The target was a single-stranded DNA-binding protein from Candidatus Binatus sp., possibly one domain of it.

Target sequence: MTGNRIEIDGRLLGQPQVRITPAGTPVLRFTVECGTPGEELRLGIVMTGEAALTAEKVLELGRQVKVIGRMRALKGSFKTDAGFEVVAASIEPTEPE

Starting minibinder sequence: QEEEEEENWSEEEWQAVFQAAVMAALQAQAIKQGRKSFTLDANVTFDGSIEEMKKEAREIRDQVRRILAEQ

Modelled complex:
Amino acid sequence: MTGNRIEIDGRLLGQPQVRITPAGTPVLRFTVECGTPGEELRLGIVMTGEAALTAEKVLELGRQVKVIGRMRALKGSFKTDAGFEVVAASIEPTEPE
Amino acid sequence: QEEEEEENWSEEEWQAVFQAAVMAALQAQAIKQGRKSFTLDANVTFDGSIEEMKKEAREIRDQVRRILAEQ
Repeated sequence: MTGNRIEIDGRLLGQPQVRITPAGTPVLRFTVECGTPGEELRLGIVMTGEAALTAEKVLELGRQVKVIGRMRALKGSFKTDAGFEVVAASIEPTEPE
Repeated sequence: QEEEEEENWSEEEWQAVFQAAVMAALQAQAIKQGRKSFTLDANVTFDGSIEEMKKEAREIRDQVRRILAEQ
């Protein structure tokens, strides 16, 4: 079952963070702001595996990016209430418009 | 049998329903963050059967409901 695919343009908000799971899988997390100027949505992005390590090398605070991935629901957790995030398949730096 | 189905919508119509569900999810997230007039130009598609699309749209709508109930 493949599911949804979403493409979002946004700007990195904050430093991207990578951690390694107990199973040894790299996990990259960062936030993008997107949408109406002055009313931007802050949207959490996660990417796993070797692609996450590659993306980390080219991502930096304030960078404009296109995120292509799959939106998923976040059930309530220790760190946050219910919400949504994007599991990225690719992250491409873009030029500001 | 099929008389219980209210509508035999095309795949394009279901794609539009799914896109609307995703946009509602982004809107709910923005409302949770205190945004009043959020809009976003995003490309949304779904890869799967119509039944899978309906199921995922329902799950997204259920989550939207939970988020908005917390406001």

All structures and binding effects described here were predicted by computation, and none was measured.

## Step 1: position 41

The complex formed with the binder bearing D to K at position 41 was predicted to be looser than with the starting design, which remained the reference. In the binder's loop, D41 had no stable target contact, and lysine only grazed target E7. Binder K36 and S37 lost backbone hydrogen bonds to target E39 and T36, suggesting an indirect disturbance of the loop.

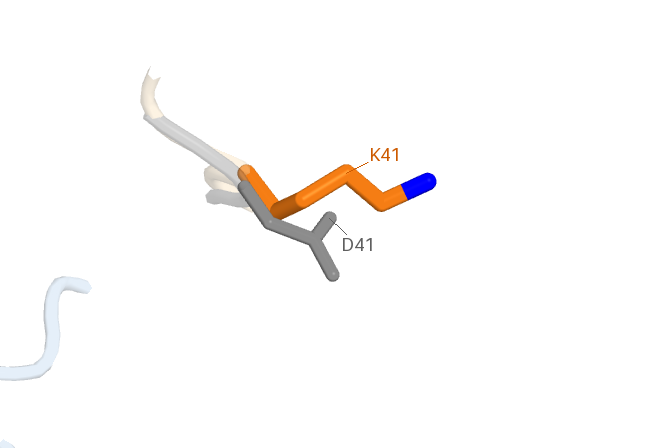
D to K at position 41, with no target residue near enough to draw; close-ups show old side chains in gray, new ones in orange and target residues in blue. The close-ups each come from a single predicted structure, whose polar contacts are dashed; only those that persist from model to model count as bonds in the text.

## Step 2: positions 29 and 42

With Q to H at position 29 and A to M at position 42, predicted binding fell sharply. On binder helix 2, Q29 had rested against target L41 and hydrogen-bonded to the F84 backbone; histidine bonded to the R42 backbone instead. The loop methionine reached target I8 as well as I6, but binder K36 and S37 lost their hydrogen bonds. Neither substitution could be blamed alone.

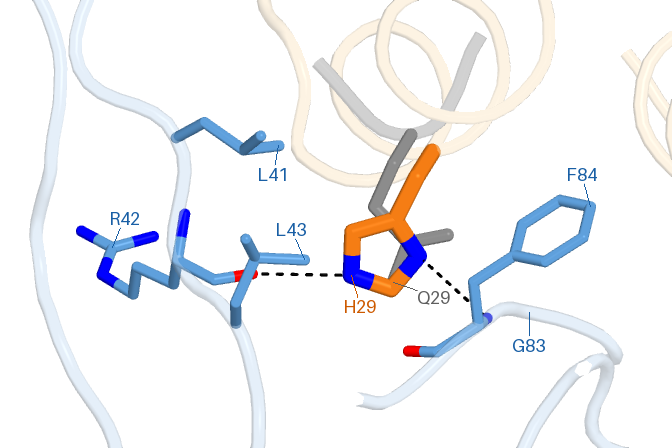
Q to H at position 29, with target L41, R42, L43, G83 and F84.

## Step 3: positions 39 and 56

The modelled interaction between the target and the variant with T to N at position 39 and E to D at position 56 suffered. The loop asparagine kept backbone pairing with target T36 and added E39, while the helix 3 aspartate preserved a hydrogen bond to target N4. Binder K36 and S37 lost their bonds, perhaps outweighing the gains.

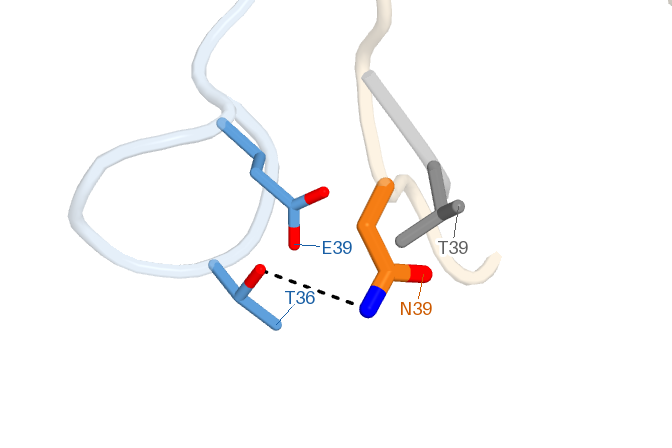
T to N at position 39, with target T36 and E39.

## Step 4: positions 41 and 43

Introducing D to P at position 41 and N to K at position 43 was expected to compromise binding. Proline made no lasting contact, and lysine retained the binder strand's backbone pairing and packing with target E7. Binder R35, K36 and S37 each lost a contact, possibly because proline constrained the loop, although its effect was not isolated.

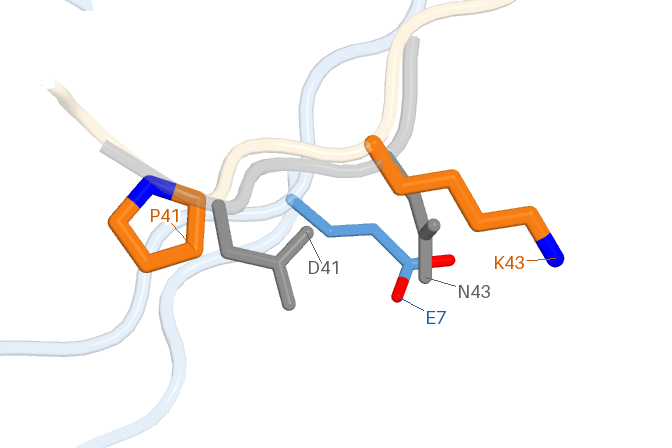
D to P at position 41 and N to K at position 43, with target E7.

## Step 5: positions 29 and 32

The binder bearing Q to H at position 29 and K to R at position 32 formed a much looser predicted complex than the reference. Both helix 2 residues kept their contacts and added others, histidine with target R42 and F84, arginine with D81 and A82. The binder loop both gained and lost contacts, so the large decline was not readily explained. Histidine, shared with step 2, was a plausible but unproven cause.

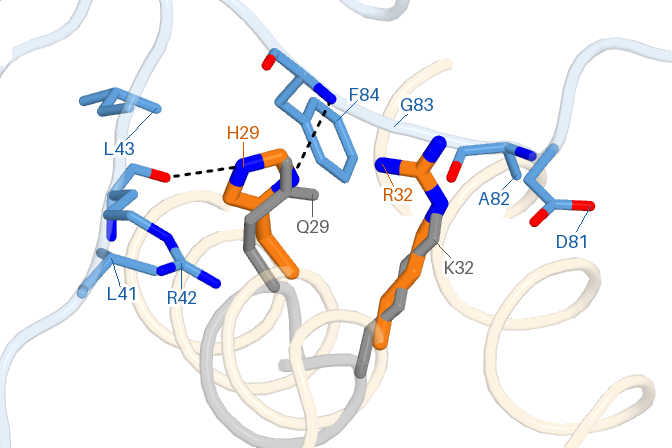
Q to H at position 29 and K to R at position 32, with target L41 to L43 and D81 to F84.

## Step 6: position 25

For A to S at position 25, computed binding went down. This helix 2 alanine had lain against target M71 and F84. Serine kept only F84, and binder I60 also parted from M71. A hydroxyl was probably ill suited to these nonpolar neighbours, which offered little compensation for stripping away its water.

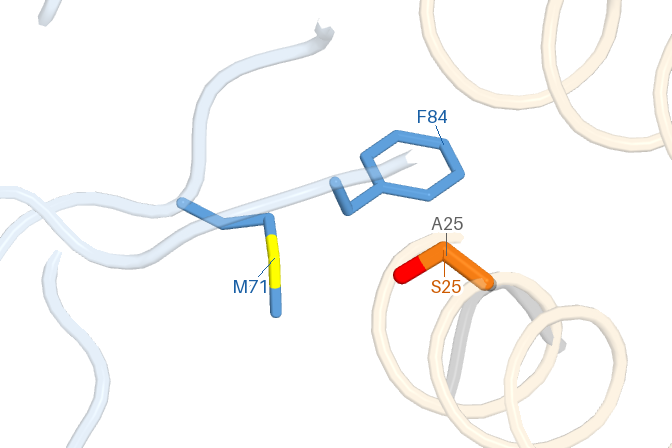
A to S at position 25, with target M71 and F84.

## Step 7: positions 40 and 47

The target's interaction with the variant carrying L to K at position 40 and D to G at position 47 was predicted to suffer. Binder loop residue L40 had nestled against target I8, C34 and G35, whereas lysine merely brushed D9 and G35. Glycine kept the backbone bond to target G3 but lost packing with T2. Placing a charge at a hydrophobic contact was a likely cost, though glycine's flexibility may have contributed.

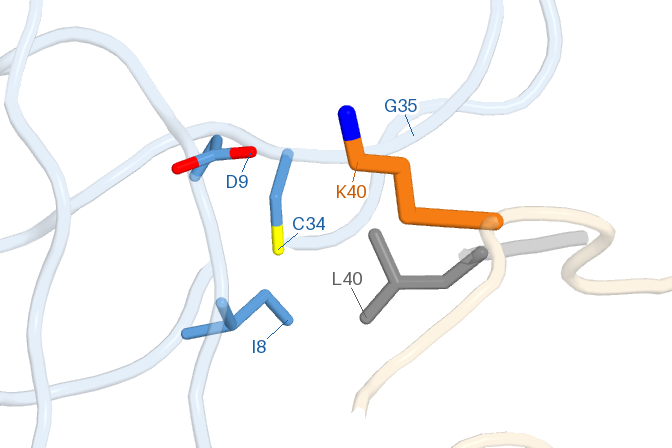
L to K at position 40, with target I8, D9, C34 and G35.

## Step 8: position 29

The complex with the binder bearing Q to M at position 29 was predicted to be tighter, and this variant became the reference. Methionine gave up glutamine's contact with target L41 and its hydrogen bond to the F84 backbone, lying against G83 and F84 instead. Binder Q63 also gained contact with target A82. A flexible nonpolar side chain apparently suited this surface better than an amide.

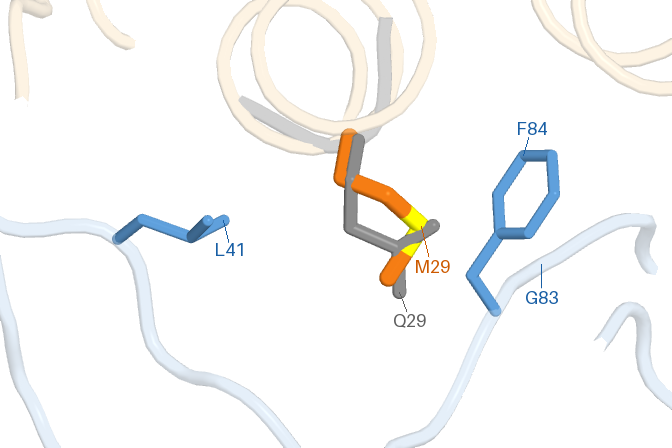
Q to M at position 29, with target L41, G83 and F84.

## Step 9: positions 43 and 63

With N to S at position 43 and Q to F at position 63, predicted binding dropped below that of the new reference. Serine preserved the strand's contacts with target E7. On helix 3, phenylalanine added packing with target L74 and K75 but could not reproduce glutamine's hydrogen bond to the G83 backbone. That bond may have mattered more than the added surface, although the substitutions were not separated.

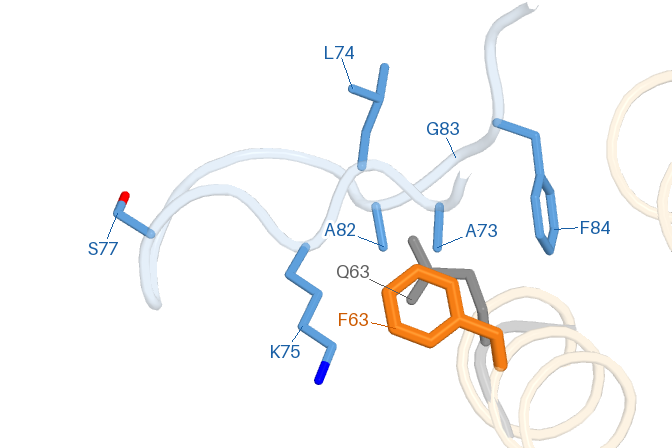
Q to F at position 63, with target residues including A73, L74, K75, G83 and F84.

## Step 10: positions 40 and 60

The modelled interaction with the variant carrying L to I at position 40 and I to F at position 60 benefited, and both substitutions joined M29 in the reference. The loop isoleucine kept target C34 and G35 but lost I8. On helix 3, phenylalanine retained target M71 and F84 and added R72, while helix 2 contacts rearranged. The larger ring may have filled this patch better, but neither substitution was tested alone.

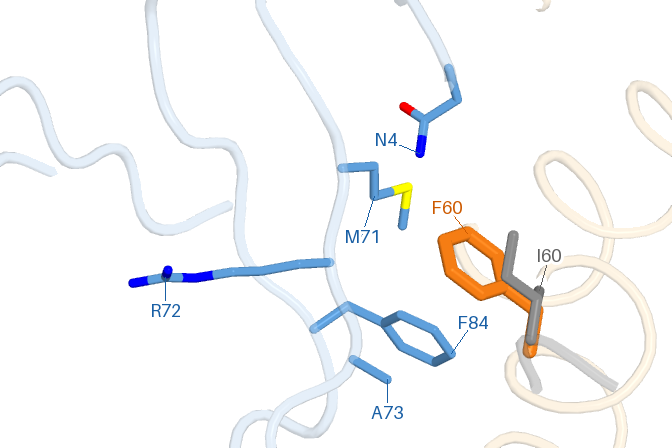
I to F at position 60, with target N4, M71, R72, A73 and F84.

## Step 11: positions 10 and 26

Making S to T at position 10 and L to F at position 26 was expected to leave binding essentially untouched, and the reference was kept. Loop position 10 had no persistent target contact in either form. On helix 2, phenylalanine met target L41 and M71 just as leucine had, suggesting that either hydrophobic side chain could serve.

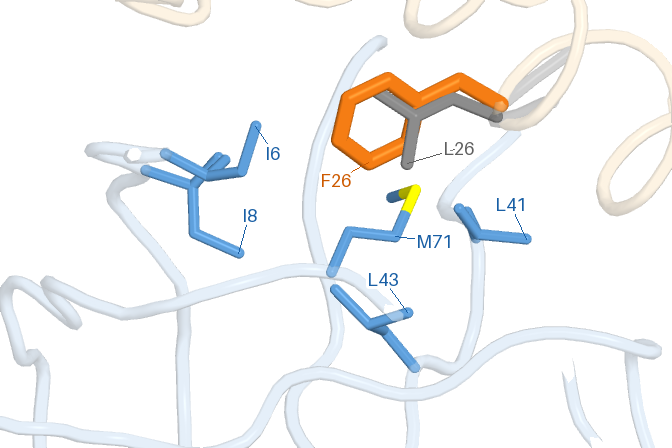
L to F at position 26, with target I6, I8, L41, L43 and M71.

## Step 12: positions 38 and 42

The binder bearing F to P at position 38 and A to E at position 42 gave a looser predicted complex. In the loop, proline abandoned phenylalanine's packing against target G35 and L41, while glutamate brought a charge beside the hydrophobic target residues I6 and I8, where alanine had touched only I6. Either change could have been responsible.

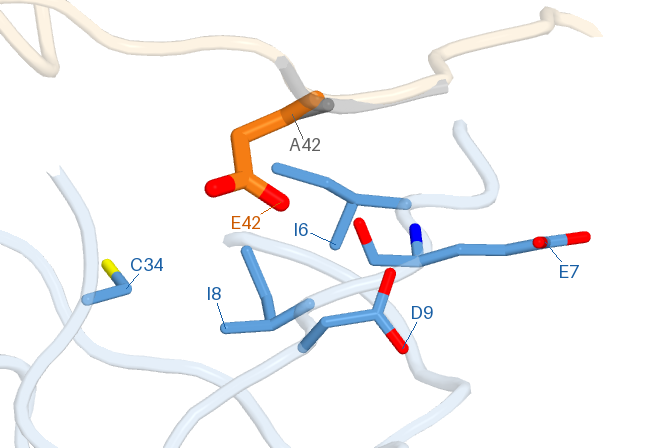
A to E at position 42, with target I6 to D9 and C34.

## Step 13: position 29

For M to F at position 29, computed binding stayed about level, and methionine was retained. Phenylalanine kept the contacts that methionine by then made with target L41, L43 and F84 and added G83, while binder Q63 and V64 lost some packing. Hydrophobic character thus seemed more important here than exact shape.

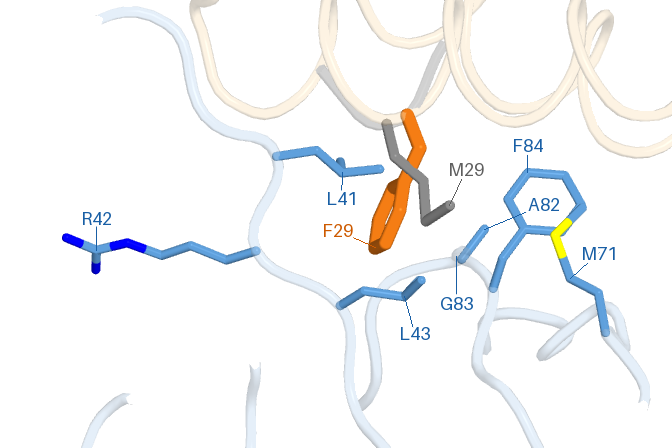
M to F at position 29, with target residues including L41, L43, G83 and F84.

## Step 14: position 25

The interaction between the target and the variant with A to W at position 25 was predicted to suffer greatly. Tryptophan reached target M71 in addition to F84, but binder M29 lost target L41 and L43, and binder E56 lost its salt bridge to target R70. The bulky ring probably crowded a site sized for alanine.

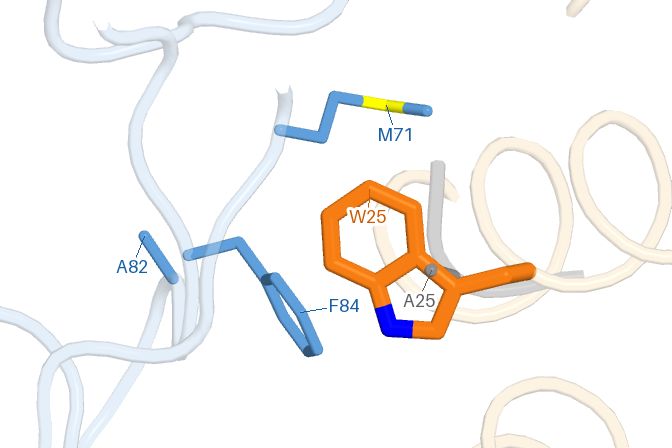
A to W at position 25, with target M71, A82 and F84.

## Step 15: positions 39 and 63

Introducing T to N at position 39 and Q to T at position 63 was expected to impair binding. Asparagine again paired with target E39, which lost its contacts with binder R35, K36 and S37. The shorter threonine preserved glutamine's packing but not its hydrogen bonds to the target backbone at L74 and G83. These losses echoed steps 3 and 9, and either could have contributed.

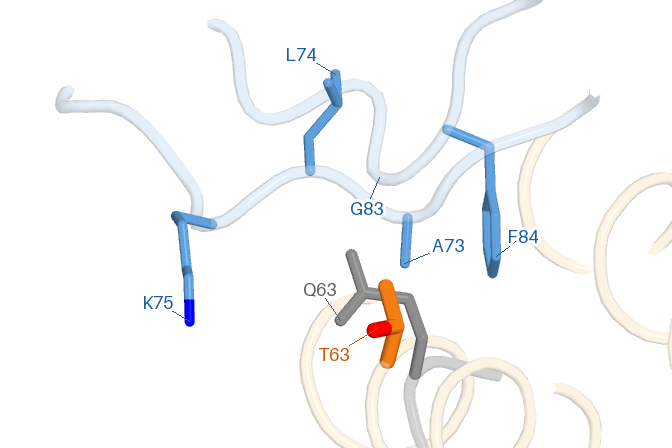
Q to T at position 63, with target A73, L74, K75, G83 and F84.

## Step 16: position 43

The complex with the binder bearing N to I at position 43 was predicted to be about as tight as with the reference, which was kept. Backbone pairing and packing with target E7 persisted, consistent with a strand position that acted mainly through its backbone.

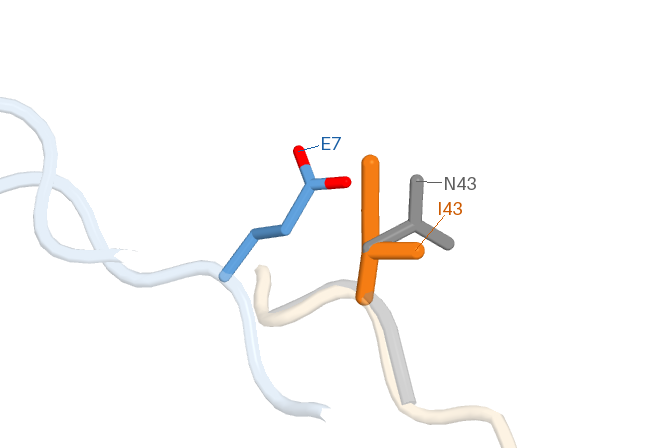
N to I at position 43, with target E7.

## Step 17: positions 46 and 66

With F to H at position 46 and R to L at position 66, predicted binding held steady, and neither was adopted. On the binder strand, histidine lay against target G3 and N4 as phenylalanine had, suggesting that either ring sufficed. On helix 3, leucine gave up only a glancing contact with target L74.

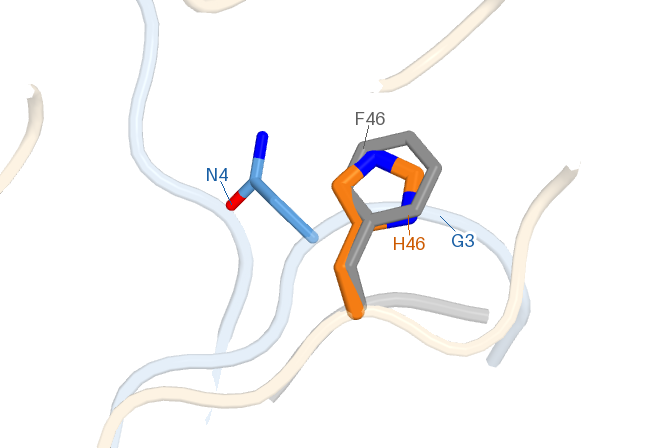
F to H at position 46, with target G3 and N4.

## Step 18: position 25

The modelled interaction with the variant carrying A to R at position 25 suffered. Arginine still touched target F84, but binder F60 lost target M71 and R72, and binder Q63 lost target A73. Together with serine and tryptophan, this implied that the site needed a residue both small and nonpolar.

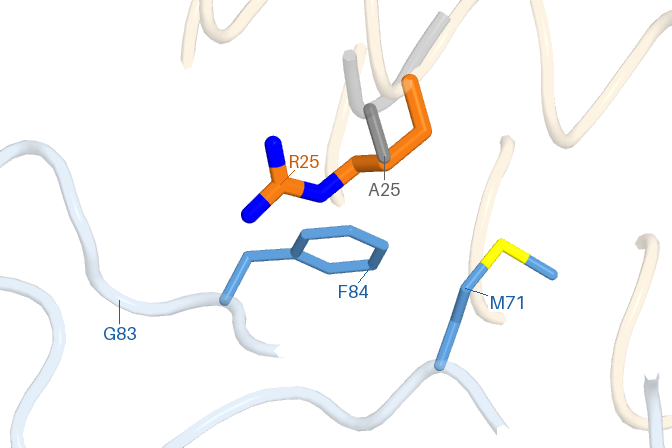
A to R at position 25, with target M71, G83 and F84.

## Step 19: position 44

Making V to I at position 44 was expected to leave binding much the same, so valine stayed. Both strand residues rested against target I6, and the extra carbon brought no apparent advantage.

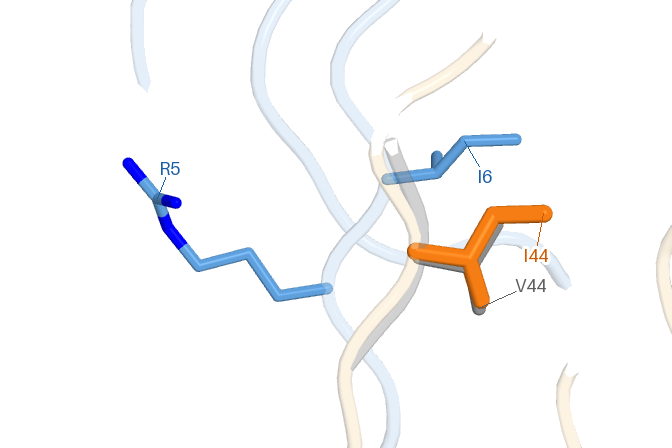
V to I at position 44, with target R5 and I6.

## The resulting design and the target's preferences

The best design was the reference established in step 10, carrying Q to M at position 29, L to I at position 40 and I to F at position 60. Its predicted binding was far better than that of the starting design, and its interface was modelled with confidence.

Final sequence: QEEEEEENWSEEEWQAVFQAAVMAALQAMAIKQGRKSFTIDANVTFDGSIEEMKKEAREFRDQVRRILAEQ

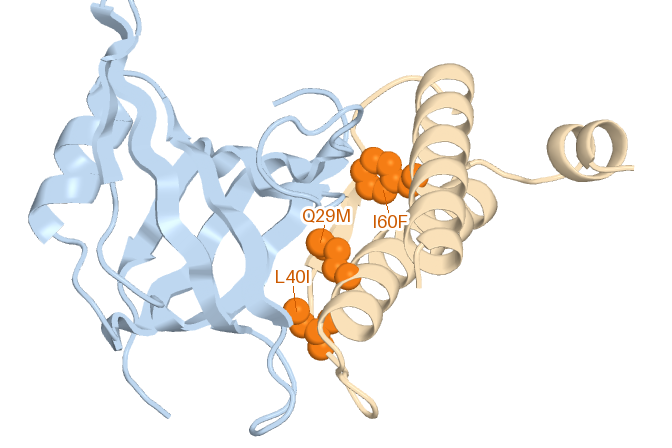
The whole final complex, with the target in pale blue, the binder in pale orange and side chains that differ from the start as orange spheres.

The predictions favored hydrophobic coverage of target L41, L43, M71 and F84 by the binder's helices: methionine or phenylalanine at position 29, leucine or phenylalanine at 26, and a small alanine at 25. Phenylalanine at 60 was favored together with isoleucine at loop position 40. At the edge of this patch, paired substitutions pointed to keeping glutamine at 63 for its hydrogen bonds to the target backbone.

Along the binder's loop and strand, the predictions favored retaining F38, T39, a nonpolar residue at 40 and alanine at 42, again on evidence from paired substitutions. Binder positions 43, 45 and 47 supplied backbone pairing with target E7, R5 and G3, and positions 43, 44 and 46 tolerated some side-chain variation. The predictions argued against bulk or polarity at 25 and, less directly, against histidine at 29, charge at 40 or 42, proline at 38 or 41, and changes that detached the binder loop from target T36 and E39.